Side-chain swaps in a minibinder against RsfS

The starting design was a helical minibinder of 93 residues that laid its third and fourth helices against the ribosomal silencing factor RsfS. Every structure here, like every gain, loss or tie, is a computational estimate rather than a measurement.

Target sequence: MEEGERRRLRLFLDSIAEKKGERTVVLDLRELSTTVDYFVITEGSTDKQVEAIAVNIMERLDGPAPITEGLDSKRWVVLDYGDVMIHIFQPEVRRFYDLEGLWGETELEVDGGTSS

Starting binder: SKAERIMKVLRKEVEKAKKSPEKRKKFVDKIKELLEELIEKVKGNPLAVAFLKWGIKVAENDLDDFKTLAHIIIRVKALEDEFAEIAKKVKKQ

This is the structural model for those sequences.
């Protein structure tokens, strides 16, 4: 992982932590047949918290705005920055879809931890 | 970009499908049919198969969530062109 990529991921993670996103994981997709380098997956327990996480990310990241999905419902929000795709779930939605289960061999440890 | 064009079509078709229970059922049935066909075509690629099976589960549950998942599917290189064809077929319905 290049230093610029590490710094960029750290900014996403800090933005999530500022709004108390939980169970945050980074999935490294660079070795797979994908056009995105990383997923960042986190949780907000309410509509308001999910929105707060999404808004804080968008306010703190410089450059082009992400492509978004799910901002209306706030059950599962995607912010697609091209190289990094952010997923913000409510907990029950995260468990139902089990996104990490699809990628189980690709979890990346960034700045202190594997999440499960 | 190709991904943006695919999503533009799918967003429109999902919004049309949400207008009635009958349109929703027709959309979901068509999506399942198309994704099941694609699974057979790509069955040598376990990651692609997993995403397509996930696509069926999501479409059956919530069409707004399906839009979100479709955004992920088109980032899988083996699936981008195939999903473009699916979007076209759904549009013609």

Helix 3 covered a hydrophobic patch formed by target Phe96, Tyr97, Leu99, Leu102 and Trp103. Helix 4 crossed the target's strands at Trp76 and Val78, beside the acidic Glu69 and Asp80, while helix 1 reached target Ile67 and Glu69. Each variant was compared with the baseline, meaning the best design up to that point.

1. R75T scored far below the baseline. The binder's Arg75, on helix 4, had formed a salt bridge with target Asp80 and hydrogen bonds with target Thr35. Threonine has neither its charge nor its reach, and the variant could not be placed reliably on the target.

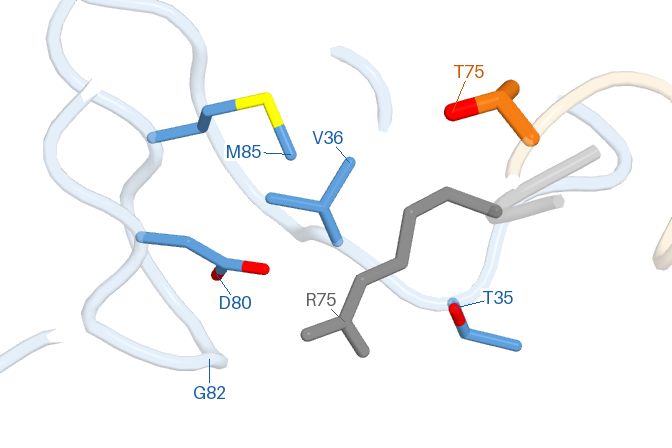
R75T overlaid on the earlier pose, with the old side chain gray, the new one orange, and target Thr35, Asp80 and their neighbors blue. Dashes in these pictures mark polar contacts in a single prediction; some don't hold up in repeat predictions, and the text doesn't count them.

2. R75L made predicted binding far weaker. Leucine offers more hydrocarbon than threonine but still cannot pair with target Asp80. No dependable binding mode emerged, suggesting that nonpolar bulk was no substitute for arginine's polar contacts.

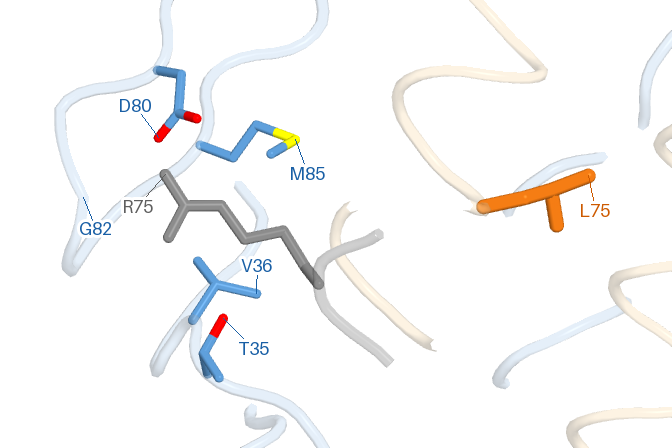
R75L superimposed on the earlier pose, near target Thr35, Val36 and Asp80.

3. T68D underperformed badly in silico. Thr68 on binder helix 4 had rested against target Glu69, Trp76 and Val78, and with aspartate the binder's placement became uncertain. A carboxylate would probably be repelled by the glutamate and costly to bury against the other two.

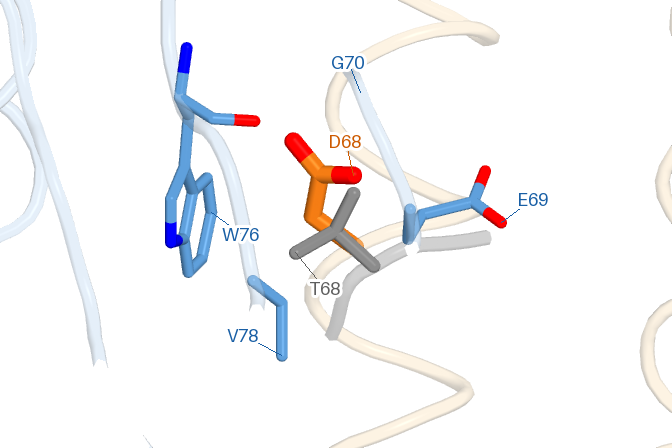
T68D beside target Glu69, Trp76 and Val78.

4. With K57E, predicted affinity was much lower. Lys57 on binder helix 3 had leaned on target Phe96 and hydrogen-bonded to its backbone. Glutamate reverses the charge and cannot donate that bond, though without a trustworthy modelled complex the cause stayed open.

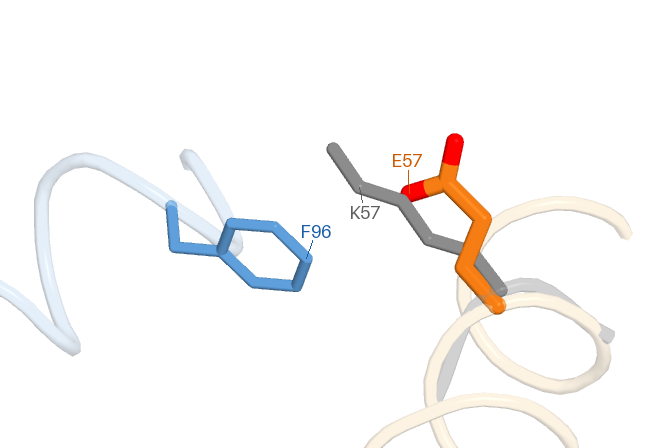
K57E laid over the earlier pose, next to target Phe96.

5. R75A was far less likely to bind, by the model, which found no convincing arrangement for it. Alanine favors helices and is too small to crowd anything, so the likeliest problem shared by all three replacements was losing arginine's interactions, especially with target Asp80.

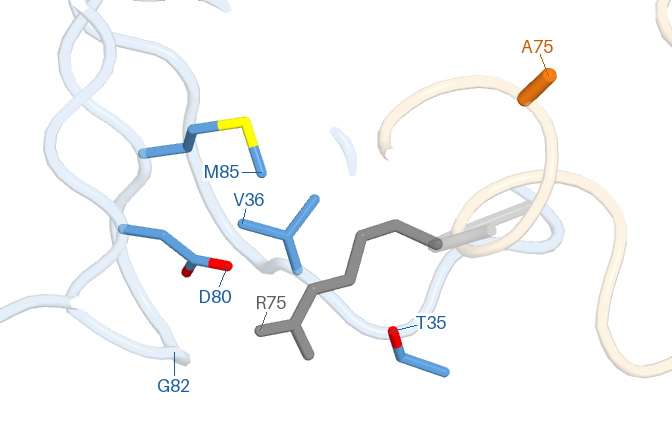
R75A mapped onto the earlier pose, with target Thr35, Asp80 and Met85.

6. W54E scored far below the baseline. The binder's Trp54, on helix 3, had nestled among target Trp76, Tyr97, Leu99 and Leu102. The variant had no reliable docked position, plausibly because it brought a charge into that hydrophobic patch.

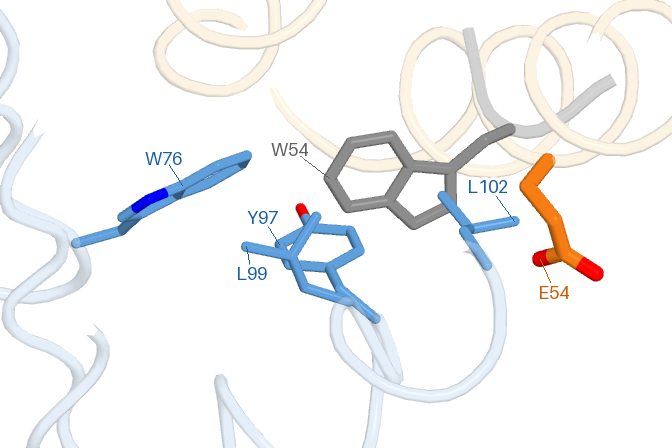
W54E set on the earlier pose, among target Trp76, Tyr97, Leu99 and Leu102.

7. K57I left predicted binding about the same, so the starting design remained the baseline. Isoleucine kept the contact with target Phe96 but gave up the backbone hydrogen bond. That bond therefore looked dispensable, and the trouble with K57E more likely came from its negative charge or poorer nonpolar contact.

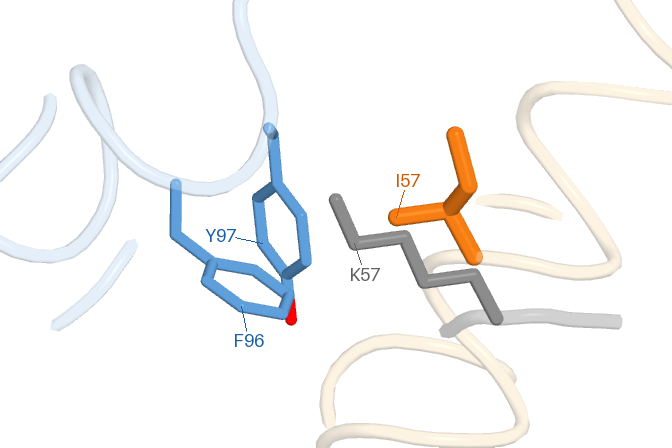
K57I alongside target Phe96 and Tyr97.

8. K77F outperformed the baseline by a wide margin in silico and was carried forward. Lys77 on binder helix 4 had contacted the target loop from Ser33 to Thr35, whereas phenylalanine found no lasting partner. Instead, binder Val76 took over the backbone hydrogen bond to target Ser33 and met Val36. On helix 3, binder Phe51 replaced Trp54 against target Leu99, and binder Asn61 lost its hold on target Phe96 and Tyr97. The benefit may have come indirectly, from a reseating against the loop.

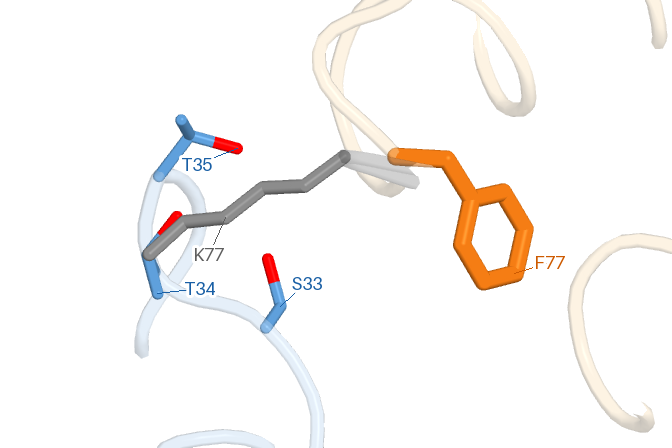
K77F by target Ser33, Thr34 and Thr35.

9. W54L gave higher predicted affinity and joined K77F in the baseline. Leucine touched target Tyr97 and Leu102 just as tryptophan had, while binder Lys57 and Asn61 regained contact with target Phe96. A smaller hydrophobe perhaps let helix 3 settle more evenly.

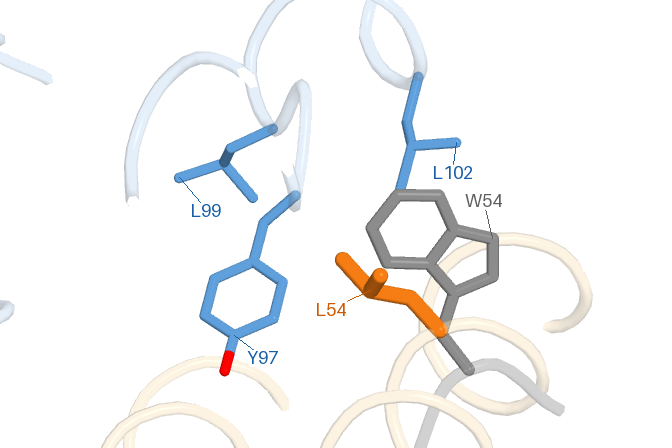
W54L facing target Tyr97, Leu99 and Leu102.

10. H71R scored about level with the baseline and was not kept. His71 on binder helix 4 had hydrogen-bonded to target Glu69 and Asp80. Arginine exchanged those bonds for a salt bridge to Glu69 while staying against target Ile67, apparently an even trade.

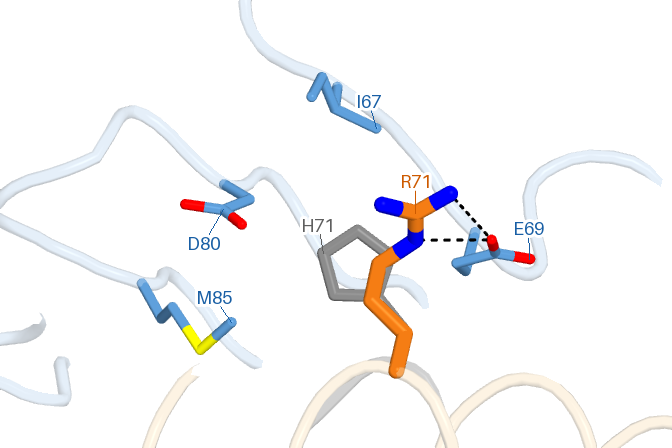
H71R near target Ile67, Glu69 and Asp80.

11. Predicted binding was weaker with E4L. Glu4 on binder helix 1 had lain against target Ile67, and leucine, although hydrophobic, did not maintain that contact. Binder Leu54 and Lys57 also let go of target Tyr97 and Phe96, respectively, hinting that the disturbance spread to helix 3.

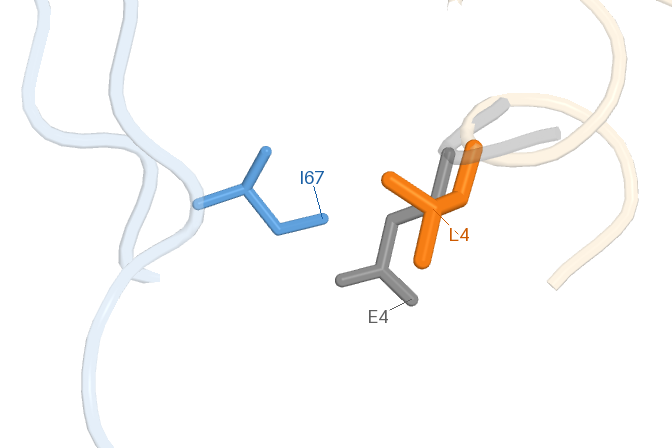
E4L with target Ile67.

12. T68W was much less likely to bind, by the model. Tryptophan still touched target Glu69 and Trp76, but reached Gly70 in place of Val78. Taken with T68D, this suggested a snug site that suits a small, uncharged side chain.

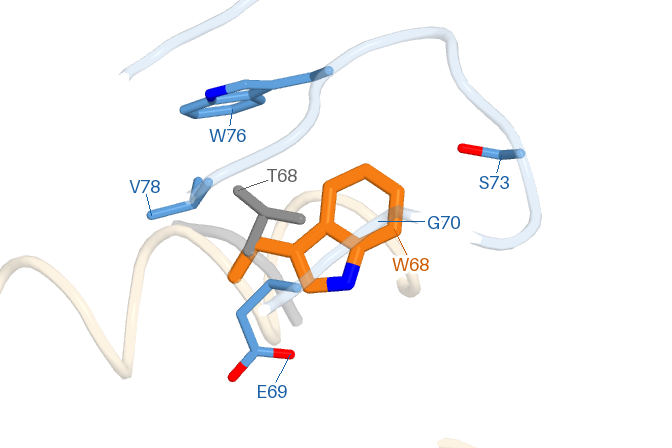
T68W amid target Glu69, Gly70, Trp76 and Val78.

13. L47V made no real difference to predicted affinity, and leucine stayed. At this helix 3 position, the shorter valine held target Trp103 but no longer reached Leu102. Binder Phe77 picked up a contact with Trp103, possibly offsetting both that loss and the lost contacts with target Phe96.

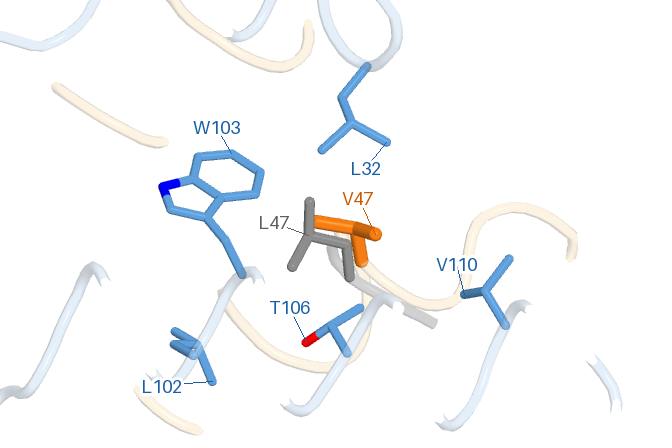
L47V close to target Leu32, Leu102 and Trp103.

14. F51R performed on a par with the baseline in silico and was set aside. Phe51 on binder helix 3 had covered target Leu99, Leu102 and Trp103. Arginine retained the last two and hydrogen-bonded to the Leu102 backbone, so its long stem and polar tip seemed to compensate for the ring. Contacts elsewhere were both gained and lost.

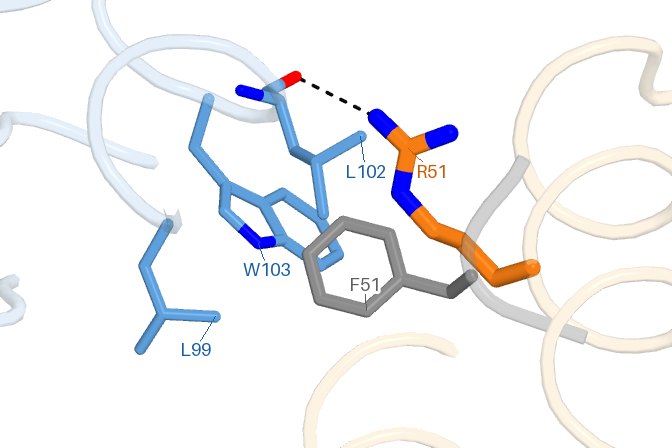
F51R opposite target Leu99, Leu102 and Trp103.

15. L54G sent predicted affinity far lower, leaving no credible bound arrangement. Glycine removed the side chain that had met target Tyr97 and Leu102, and it also tends to destabilize helices. Going smaller than tryptophan seemed to help only while some hydrophobic bulk remained.

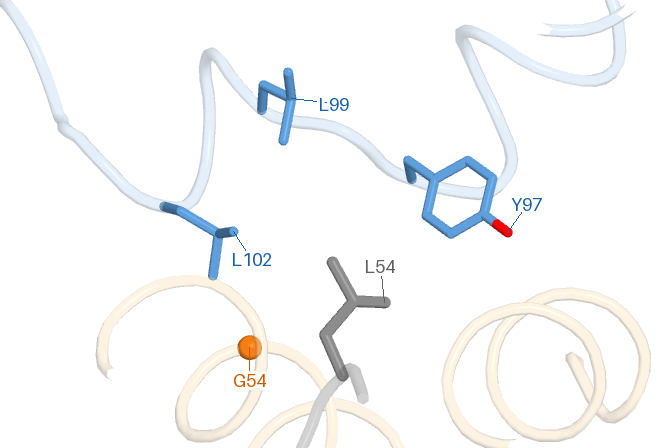
L54G across from target Tyr97, Leu99 and Leu102.

16. L69M made predicted binding much stronger and entered the baseline. Both side chains, on helix 4, rested on target Trp76, but the surroundings changed. Binder Thr68 gained a hydrogen bond to that tryptophan's backbone, binder Leu54 reached target Leu99, and binder Asp62 met the target's Arg75, although binder His71 lost its hydrogen bond to target Glu69. Flexible, unbranched methionine may have allowed a closer fit.

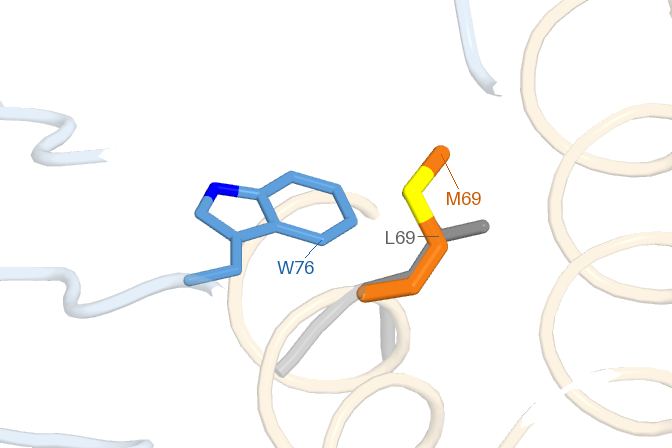
L69M against target Trp76.

17. I72Y scored below the baseline. Ile72 on binder helix 4 had fitted among target Trp76, Val78, Met85 and His87. Tyrosine kept only His87 of these, extending to target Phe39 and Leu99 and hydrogen-bonding to Trp103. It also left binder Glu15 near the like-charged target Asp72. The new bond probably could not repay the disrupted packing.

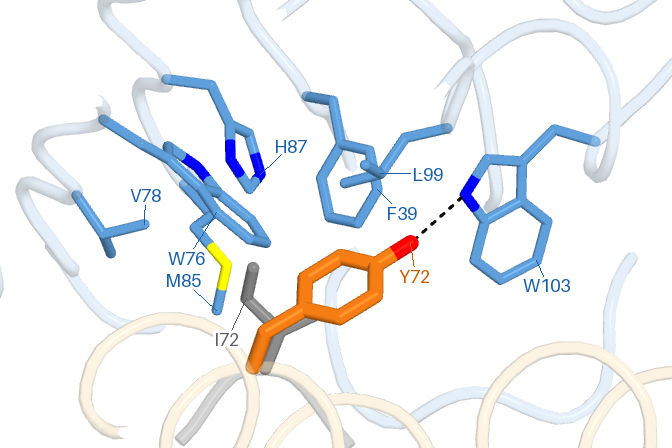
I72Y surrounded by target Phe39, Trp76, Val78, His87 and Trp103.

18. K67L was about as likely to bind as the baseline, by the model, and was not adopted. Lysine and leucine alike only grazed target Glu69 from helix 4, which may explain why the charge mattered little. An added contact between binder Asp65 and target Trp76 brought no evident benefit.

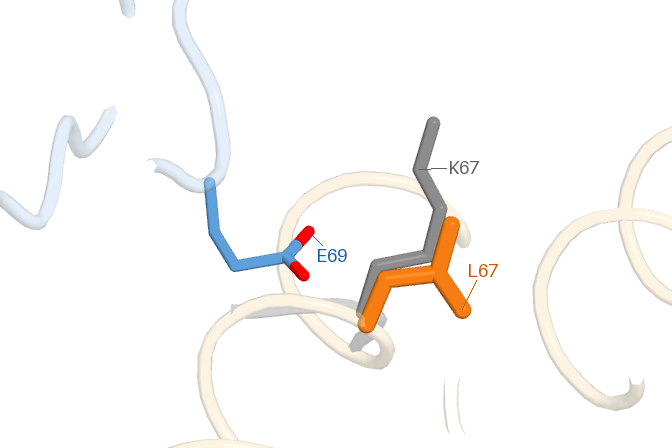
K67L near target Glu69.

The best design combined K77F, W54L and L69M. It scored far above the start, and its interface was predicted with confidence.

Final binder: SKAERIMKVLRKEVEKAKKSPEKRKKFVDKIKELLEELIEKVKGNPLAVAFLKLGIKVAENDLDDFKTMAHIIIRVFALEDEFAEIAKKVKKQ

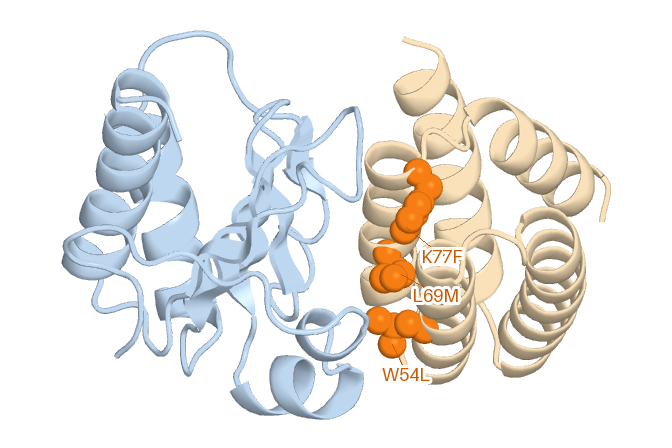
The final complex, with the target pale blue, the binder pale orange, and the side chains from K77F, W54L and L69M as orange spheres.

Along binder helix 4, the predictions favored arginine at 75 to pair with target Asp80, a small neutral threonine at 68, methionine at 69 against target Trp76, and compact isoleucine at 72. Phenylalanine was preferred to lysine at 77, with neighboring Val76 holding the target loop. Along helix 3, they favored a medium-sized hydrophobe at 54 for target Tyr97, Leu99 and Leu102, and on helix 1, glutamate over leucine at 4.

Binder positions 47, 51, 57, 67 and 71 each tolerated an alternative without predicted gain. The swaps to avoid, by the model, were those that removed the binder's Arg75, put an acid at 54, 57 or 68, forced a large aromatic into 68 or 72, or stripped 54 down to glycine.